Target, the bacterial enzyme Bifunctional AAC/APH (possibly one domain of it): MNIVENEICIRTLIDDDFPLMLKWLTDERVLEFYGGRDKKYTLESLKKHYTEPWEDEVFRVIIEYNNVPIGYGQIYKMYDELYTDYHYPKTDEIVYGMDQFIGEPNYWSKGIGTRYIKLIFEFLKKERNANAVILDPHKNNPRAIRAYQKSGFRIIEDLPEHELHEGKKEDCYLMEYRYDDETIMGRIIEINARSEKIFNKLKDEK
Starting binder, a 113-residue nanobody: EVQLVESGGGVVQPGGSLRLSCVASRIDYDLYTVAWYRQTPGNQRDWLATISRSGYTNYADSVKGRFTVSRDNAKNTVYLQMNSLRPEDTALYYCRDAKQNYWGQGTLVTVSS

Computed backbone of the complex, before any changes:
Amino acid sequence: MNIVENEICIRTLIDDDFPLMLKWLTDERVLEFYGGRDKKYTLESLKKHYTEPWEDEVFRVIIEYNNVPIGYGQIYKMYDELYTDYHYPKTDEIVYGMDQFIGEPNYWSKGIGTRYIKLIFEFLKKERNANAVILDPHKNNPRAIRAYQKSGFRIIEDLPEHELHEGKKEDCYLMEYRYDDETIMGRIIEINARSEKIFNKLKDEK
Amino acid sequence: EVQLVESGGGVVQPGGSLRLSCVASRIDYDLYTVAWYRQTPGNQRDWLATISRSGYTNYADSVKGRFTVSRDNAKNTVYLQMNSLRPEDTALYYCRDAKQNYWGQGTLVTVSS
Repeated sequence: MNIVENEICIRTLIDDDFPLMLKWLTDERVLEFYGGRDKKYTLESLKKHYTEPWEDEVFRVIIEYNNVPIGYGQIYKMYDELYTDYHYPKTDEIVYGMDQFIGEPNYWSKGIGTRYIKLIFEFLKKERNANAVILDPHKNNPRAIRAYQKSGFRIIEDLPEHELHEGKKEDCYLMEYRYDDETIMGRIIEINARSEKIFNKLKDEK
Repeated sequence: EVQLVESGGGVVQPGGSLRLSCVASRIDYDLYTVAWYRQTPGNQRDWLATISRSGYTNYADSVKGRFTVSRDNAKNTVYLQMNSLRPEDTALYYCRDAKQNYWGQGTLVTVSS
């Protein structure tokens, strides 16, 4: 992958990136929200984890801003077990999941995450004809949830005890972005009762 | 580290039933999303069924209606109930914790007349 738009570059992770990945994934400010502050990565264990074979297509990428590596993302094609893990109905649609972080705290809260996500949406539509993208933020991470809503994601399901984080079973939301939804009414059938409030707010306009 | 352990395999006649069990090798590891696979010699593992921690399930078309995946979180155990068994169900059956990518060693199921 090699996507360039203005200050942002999204490129495939390479072996030379792992020392910087280690810096990010041993920073407690990052680990609080990604992976957990109880993680004890070494360069070797990190390389093993982030080069492990995936069950289907995965893009492991570095996010750059003004040619400076600042973050990591992974985008993965949904496969049998992940559909079940996310409580997501398995259909013939093409669905991708994503997970990302900005590893340099000075670059947080500058809209870079939202711009990254929108570029990935364009890539997945153009190159993979994706129908939807999903992700699973912790309920107790309102900054991430707000950023995902700004990017066009909607909460569609609860995922109770979805992830072990710092010794605790964390509750998550399932959030969904759908391509080519020309009408909000056409999506009501697919949205559980919890998403109805967001739908009604969008219809009320401004 | 953590391995999964399957049990309940054996020899059964066509039309018979078996119940497989899946547990973790360590008592301090709670099973998350667990999938069942099967494999014949020289072939890839075939996905069969998956159950989430909260009980949401999906099945492959080839086993839908005949196999049922279930769990008992108090016992930290996942089950695969296999009914109406056919000779083509003969395989090595594996469970996998898909969240942490832990596998079992498999349990053999043989369906022969």

Residues are numbered sequentially along each chain as shown. The structures here are computed, and so is every verdict on binding: nothing has been measured at the bench.

The site on the target centers on a helix running from Asp80 to Asp85, with Glu81, Thr84 and Asp85 prominent. Beside it lie strand residues His162, Glu163, Leu164 and Lys169, and loops that include Glu52, His87, Pro160 and Glu161. Much of this surface is acidic, with Lys169 as a basic exception.

In the starting pose, the binder's first loop (CDR1) places Asp30 in a salt bridge with target Lys169, Tyr32 against His162 and Glu163, and Thr33 in a hydrogen bond with Asp85. In CDR2, Thr50, Ser52, Arg53, Ser54, Tyr56 and Asn58 cover Thr84, His87 and Glu161. In CDR3, Arg96 and Lys99 pair with acidic residues, while Ala98 touches Glu81. Framework residues Tyr37 and Trp47 add contacts to Glu81 and Asp80. Each candidate below is compared with the best design so far, which at first is the starting binder.

The first candidate carries two CDR2 replacements, Ser52 to His and Tyr56 to Ser. Together they are expected to reduce affinity sharply, so neither is kept. Ser52 touches Thr84 and hydrogen-bonds to His87, and Tyr56 lies against the same two target residues. The model finds no dependable placement for the new pair. Losing the broad aromatic face of Tyr56 may contribute, but the two effects cannot be separated.

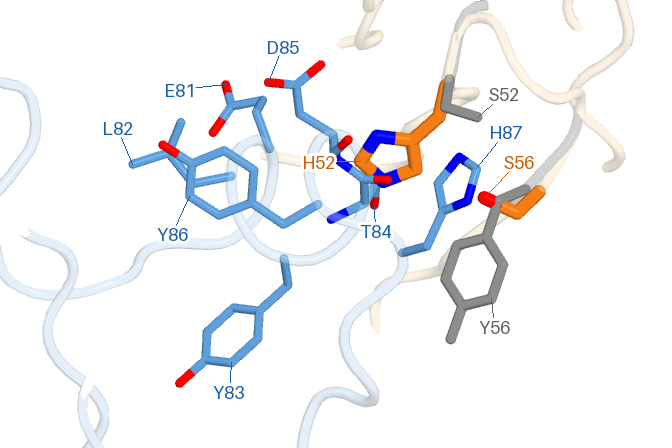
Ser52 to His and Tyr56 to Ser, laid onto the earlier pose, with the old side chains gray, the new ones orange and target residues including Thr84 and His87 blue. Each close-up shows one of several predicted models, with close polar atoms joined by dashes; only those that persist from model to model count as bonds in the text.

Next comes Thr33 to Glu, in CDR1. This candidate is a far poorer predicted binder, and Thr33 stays. Threonine hydrogen-bonds to target Asp85 and rests against it; the glutamate variant has no reliable pose. A likely reason is repulsion, since the replacement sets a negative charge near an aspartate.

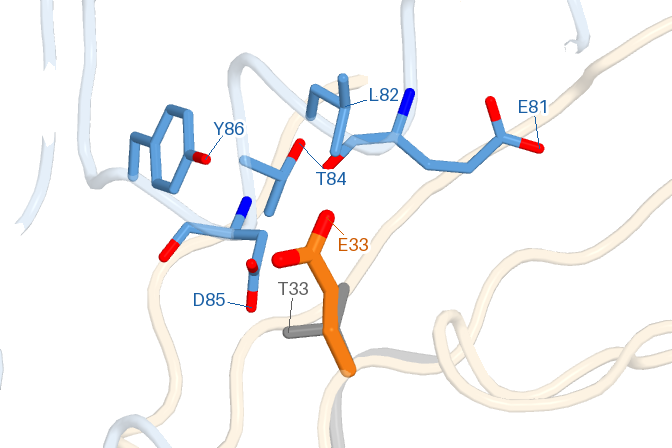
Thr33 to Glu, laid onto the earlier pose, near target residues Glu81, Thr84 and Asp85.

At the end of CDR2, another candidate changes Asn58 to Tyr. The calculation strongly disfavors it, and asparagine remains. Asn58 makes a hydrogen bond to Thr84 on the target helix, whereas no trustworthy pose emerges with tyrosine. The much larger ring may be hard to fit where a compact side chain sat.

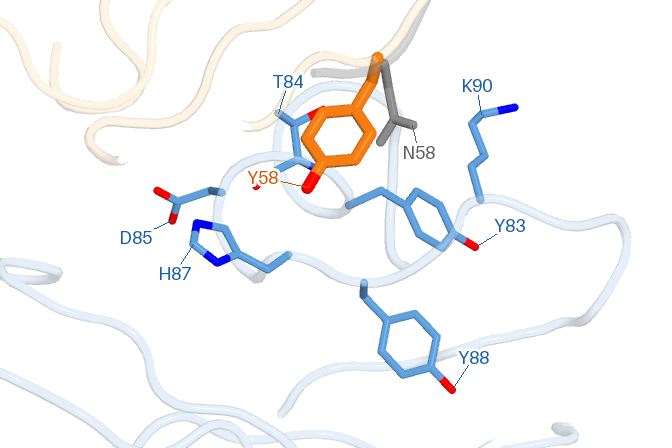
Asn58 to Tyr, laid onto the earlier pose, near target residues Tyr83, Thr84 and His87.

Two replacements are then combined: Thr33 to Lys in CDR1 and Arg53 to Glu in CDR2. The prediction shows no clear change in affinity, so the best design so far stands. The binder settles in a different pose, where Lys33 forms a salt bridge with target Glu157 and a hydrogen bond to the backbone of His87. Glu53 has no lasting contact, while the former Arg53 paired with Glu161. New charge pairing may offset what is lost, though the shifted pose makes a residue-by-residue account unsafe.

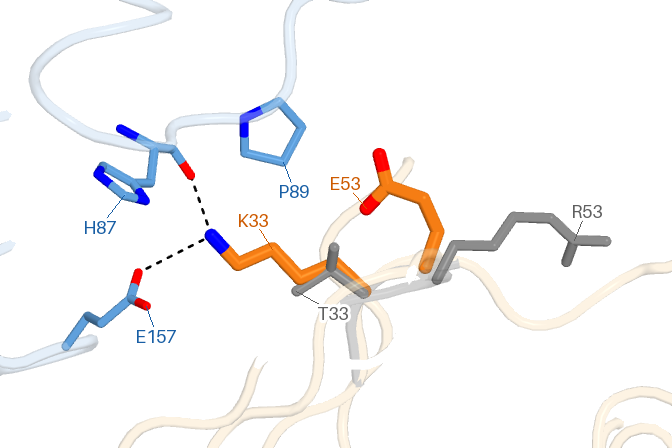
Thr33 to Lys and Arg53 to Glu in the new pose, with the old binder laid onto it, near target residues His87, Pro89 and Glu157.

In the following candidate, Thr50 at the start of CDR2 becomes His. It is expected to hurt binding badly and is set aside. Thr50 sits against Glu81 and Thr84, at the middle of the helix, and the histidine version yields no dependable pose. Histidine's greater bulk is a plausible cause in such a central spot.

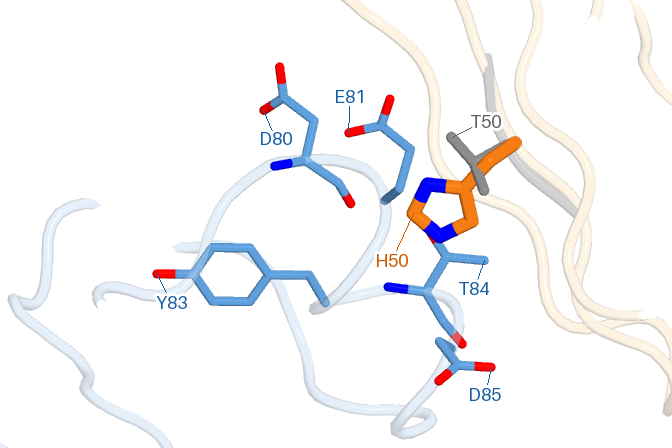
Thr50 to His, laid onto the earlier pose, near target residues Glu81, Thr84 and Asp85.

Attention moves to CDR3 with Arg96 to His. This replacement is favored by the calculation, a plain improvement, and becomes part of the best design so far. Arg96 forms salt bridges with target Glu55 and Glu81; His96 keeps only a hydrogen bond to Glu81, while Tyr32 gains contact with Lys169. On paper that is a loss of charge pairing, so the contacts do not fully explain the gain.

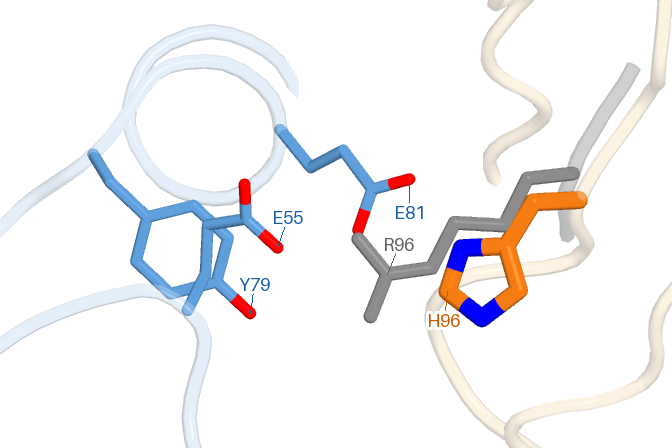
Arg96 to His, near target residues Glu55, Tyr79 and Glu81.

Built on the His96 design, the next candidate pairs Ser54 to Ile with Tyr56 to Ser, both in CDR2. It is a much poorer predicted binder, and both original residues stay. Ser54 hydrogen-bonds to His87, and Tyr56 covers Thr84 and His87. No reliable pose is found for the variant. Isoleucine cannot replace the side-chain hydrogen bonding of serine, and serine lacks tyrosine's aromatic surface, but the fault cannot be assigned to either change alone.

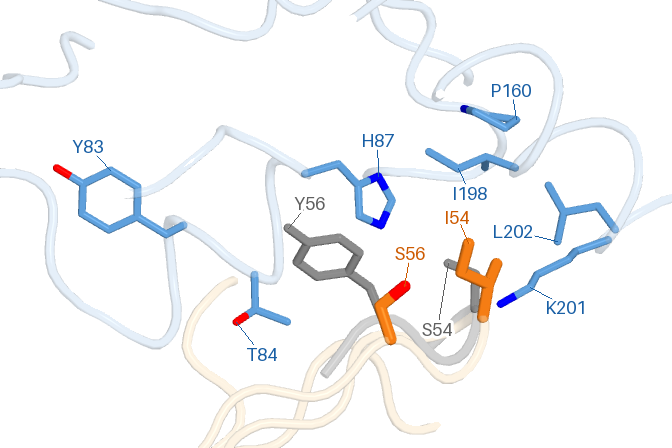
Ser54 to Ile and Tyr56 to Ser, near target residues Thr84, His87 and Pro160.

Ala98, in the middle of CDR3, is now replaced by Ile. The change is expected to enhance affinity by a large margin, and Ile98 is carried forward. Alanine touches only Glu81; isoleucine reaches both Glu81 and Asp85. Nearby, Trp47 picks up Glu81, and Lys99 now lies against His162 and Glu163. Some contacts disappear, including the hydrogen bond from His96 to Glu81. The larger nonpolar side chain probably fills space that alanine leaves open.

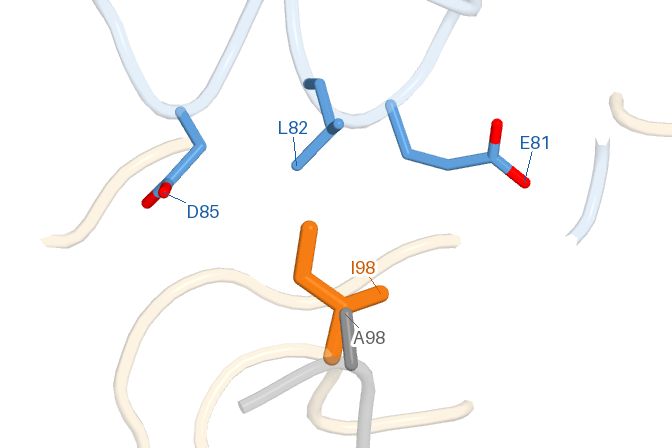
Ala98 to Ile, near target residues Glu81, Leu82 and Asp85.

Another double candidate changes Tyr32 to Gly in CDR1 and Lys99 to Gln in CDR3. The calculation disfavors it heavily, and neither replacement is retained. Tyr32 spans His162, Glu163 and Leu164, while glycine holds nothing steadily. Lys99 has a salt bridge with Asp85 and a hydrogen bond to His162; Gln99 meets only Leu164. The salt bridge from Arg53 to Glu161 also vanishes. Loss of a positive charge facing acidic residues may matter, but this pair cannot show how much.

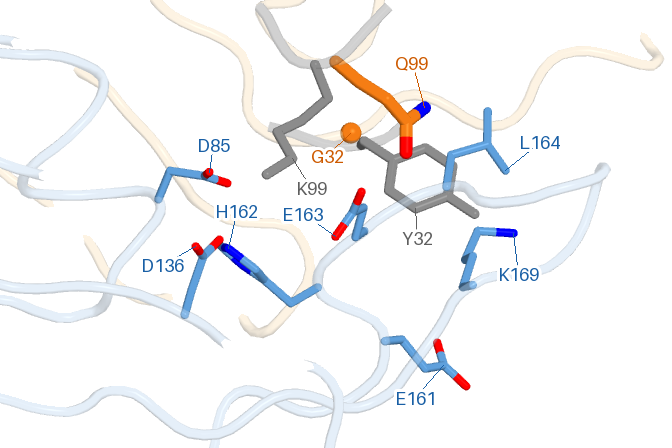
Tyr32 to Gly and Lys99 to Gln, near target residues Asp85, His162, Glu163 and Leu164.

A single conservative replacement follows, Ser54 to Thr. Predicted affinity is essentially unchanged, so serine stays. The hydrogen bond to His87 gives way to contact between Thr54 and Pro160, and Lys99 loses its touch on Glu163. The extra methyl group may repay on proline what is lost at histidine.

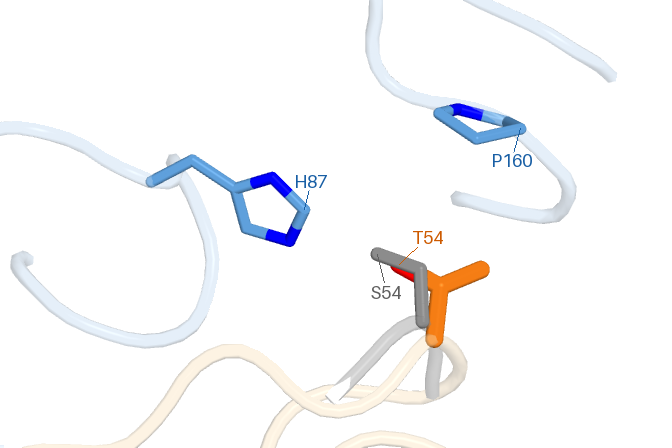
Ser54 to Thr, near target residues His87 and Pro160.

The next candidate replaces Tyr32 with Leu. It is neither a better nor a poorer predicted binder to any clear degree, and tyrosine holds its place. Tyr32 lies against His162, Glu163 and Leu164; Leu32 instead meets Glu163 and Lys169. A mid-sized nonpolar side chain seems able to stand in for the aromatic one here.

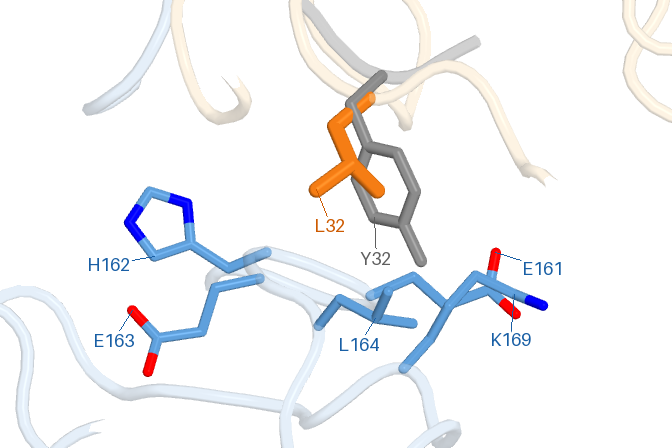
Tyr32 to Leu, near target residues His162, Glu163, Leu164 and Lys169.

Gln100, in CDR3, becomes Glu. Despite the small change in shape, this is expected to reduce affinity severely, and glutamine stays. Gln100 only grazes Leu164, and Glu100 makes no steady contact. Its neighbor Lys99 loses His162 and Glu163, although Asn101 gains a hydrogen bond to Glu52. An added negative charge is probably unwelcome beside so acidic a surface.

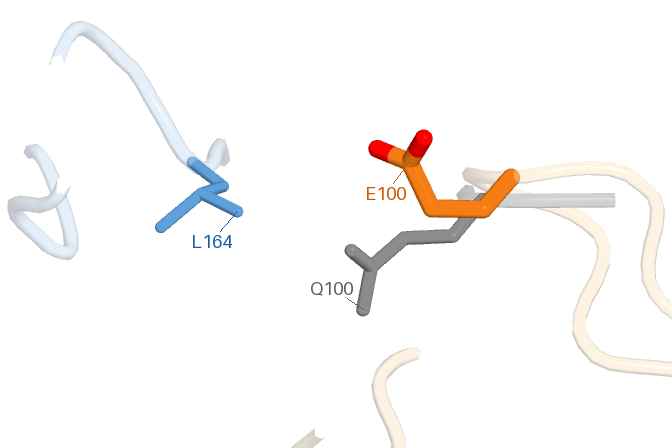
Gln100 to Glu, near target residue Leu164.

Tyr32 to Leu returns, this time joined by Asn58 to Gly. The pair is a better predicted binder, by a plain margin, and both replacements enter the best design so far. Leu32 again meets Glu163 and Lys169. Asn58 has only light contact with Tyr83 and Thr84 in the current pose, and Gly58 keeps a faint touch on Thr84. Since Leu32 alone makes no clear difference, Gly58 seems to matter in this combination, but it is not tested alone and its contacts do not reveal why.

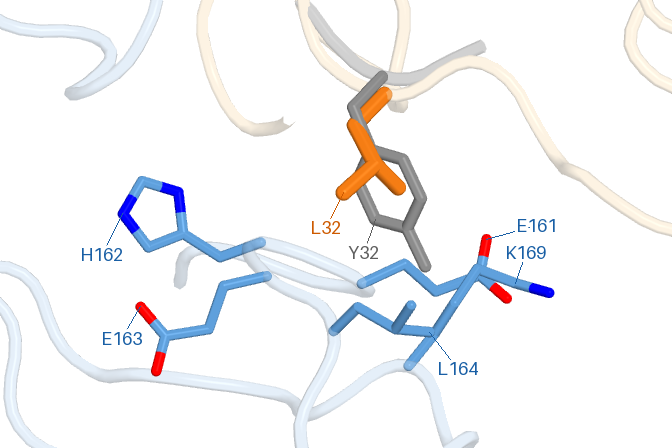
Tyr32 to Leu, from the candidate that also carries Asn58 to Gly, near target residues His162, Glu163, Leu164 and Lys169.

With Leu32 and Gly58 in place, Asp30 in CDR1 is changed to Arg. The candidate is expected to hurt binding, though not drastically, and aspartate remains. Asp30 forms a salt bridge with target Lys169; Arg30 finds no steady partner. Leu32 shifts from Lys169 toward Leu164, and Lys99 loses Glu163. Placing a positive charge near a lysine replaces attraction with repulsion, which suits the predicted drop.

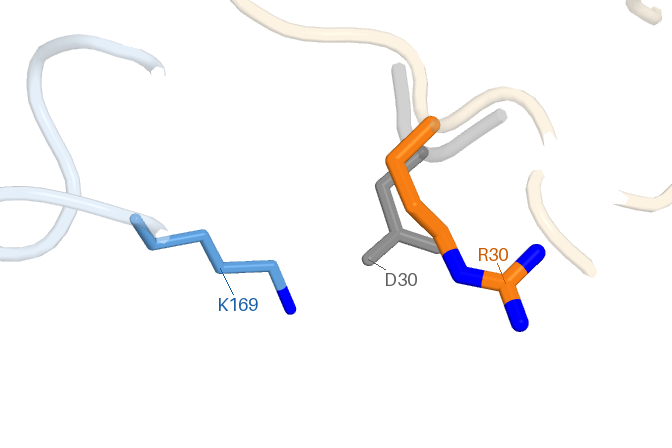
Asp30 to Arg, near target residue Lys169.

Lys99 is examined on its own in a candidate that replaces it with Pro. It is a far poorer predicted binder, and lysine stays. Lys99 holds a salt bridge with Asp85, a hydrogen bond to His162 and contact with Glu163; Pro99 has only faint contact with Asp85 and His162. Ile98 also loses Asp85. The missing positive charge is a likely reason, although proline's rigidity could add to the damage.

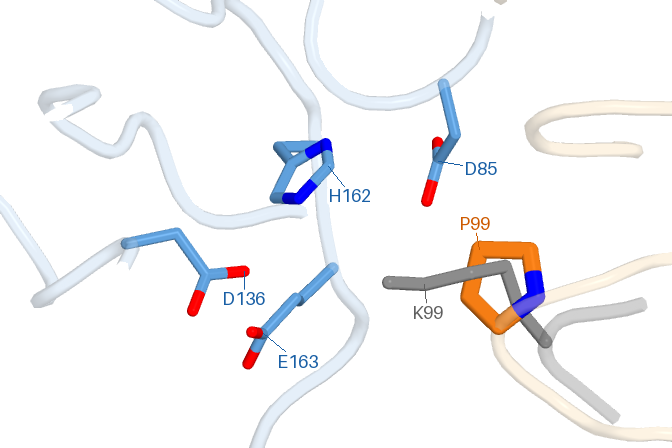
Lys99 to Pro, near target residues Asp85, Asp136, His162 and Glu163.

The overall best design is therefore the one carrying Leu32, Gly58, His96 and Ile98. It is a far better predicted binder than the starting nanobody, and its modelled interface is confident.

Final binder: EVQLVESGGGVVQPGGSLRLSCVASRIDYDLLTVAWYRQTPGNQRDWLATISRSGYTGYADSVKGRFTVSRDNAKNTVYLQMNSLRPEDTALYYCHDIKQNYWGQGTLVTVSS

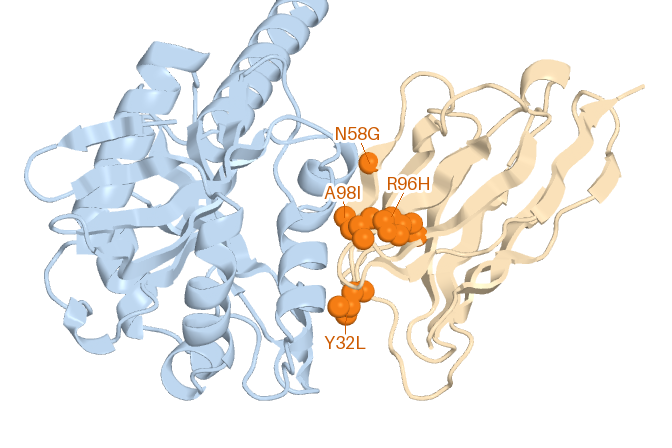
The whole final complex, with the target pale blue, the binder pale orange and the side chains that differ from the start shown as orange spheres.

Taken together, the predictions favor a binder that answers an acidic helix and its neighboring strand with matched charge and a well-filled center. Position 99 carries much of the interface and calls for lysine, facing Asp85, His162 and Glu163. Position 98 favors a sizeable nonpolar side chain such as isoleucine against Glu81 and Asp85. Position 30 suits an acid, because Lys169 lies opposite. At 32, leucine serves about as well as tyrosine; glycine fares badly, but only alongside the loss of Lys99.

Threonine looks suitable at 33 and 50, near Asp85 and Thr84, with glutamate to be avoided at 33 and histidine at 50. Lysine at 33 remains unresolved, since it was tried only with Glu53 and in another pose. Around His87, serine or threonine works at 54, and keeping Ser52 and Tyr56 is the cautious choice, as their replacements were tested only in pairs. Arg53 pairs with Glu161 but was never changed alone.

Histidine is preferred to arginine at 96, a reminder that more salt bridges need not mean a better prediction. Position 58 disfavors bulky tyrosine and accepts glycine, at least alongside Leu32. Finally, the predictions warn against new negative charge near the acidic surface, as at 33 and 100, and against positive charge at 30, facing Lys169.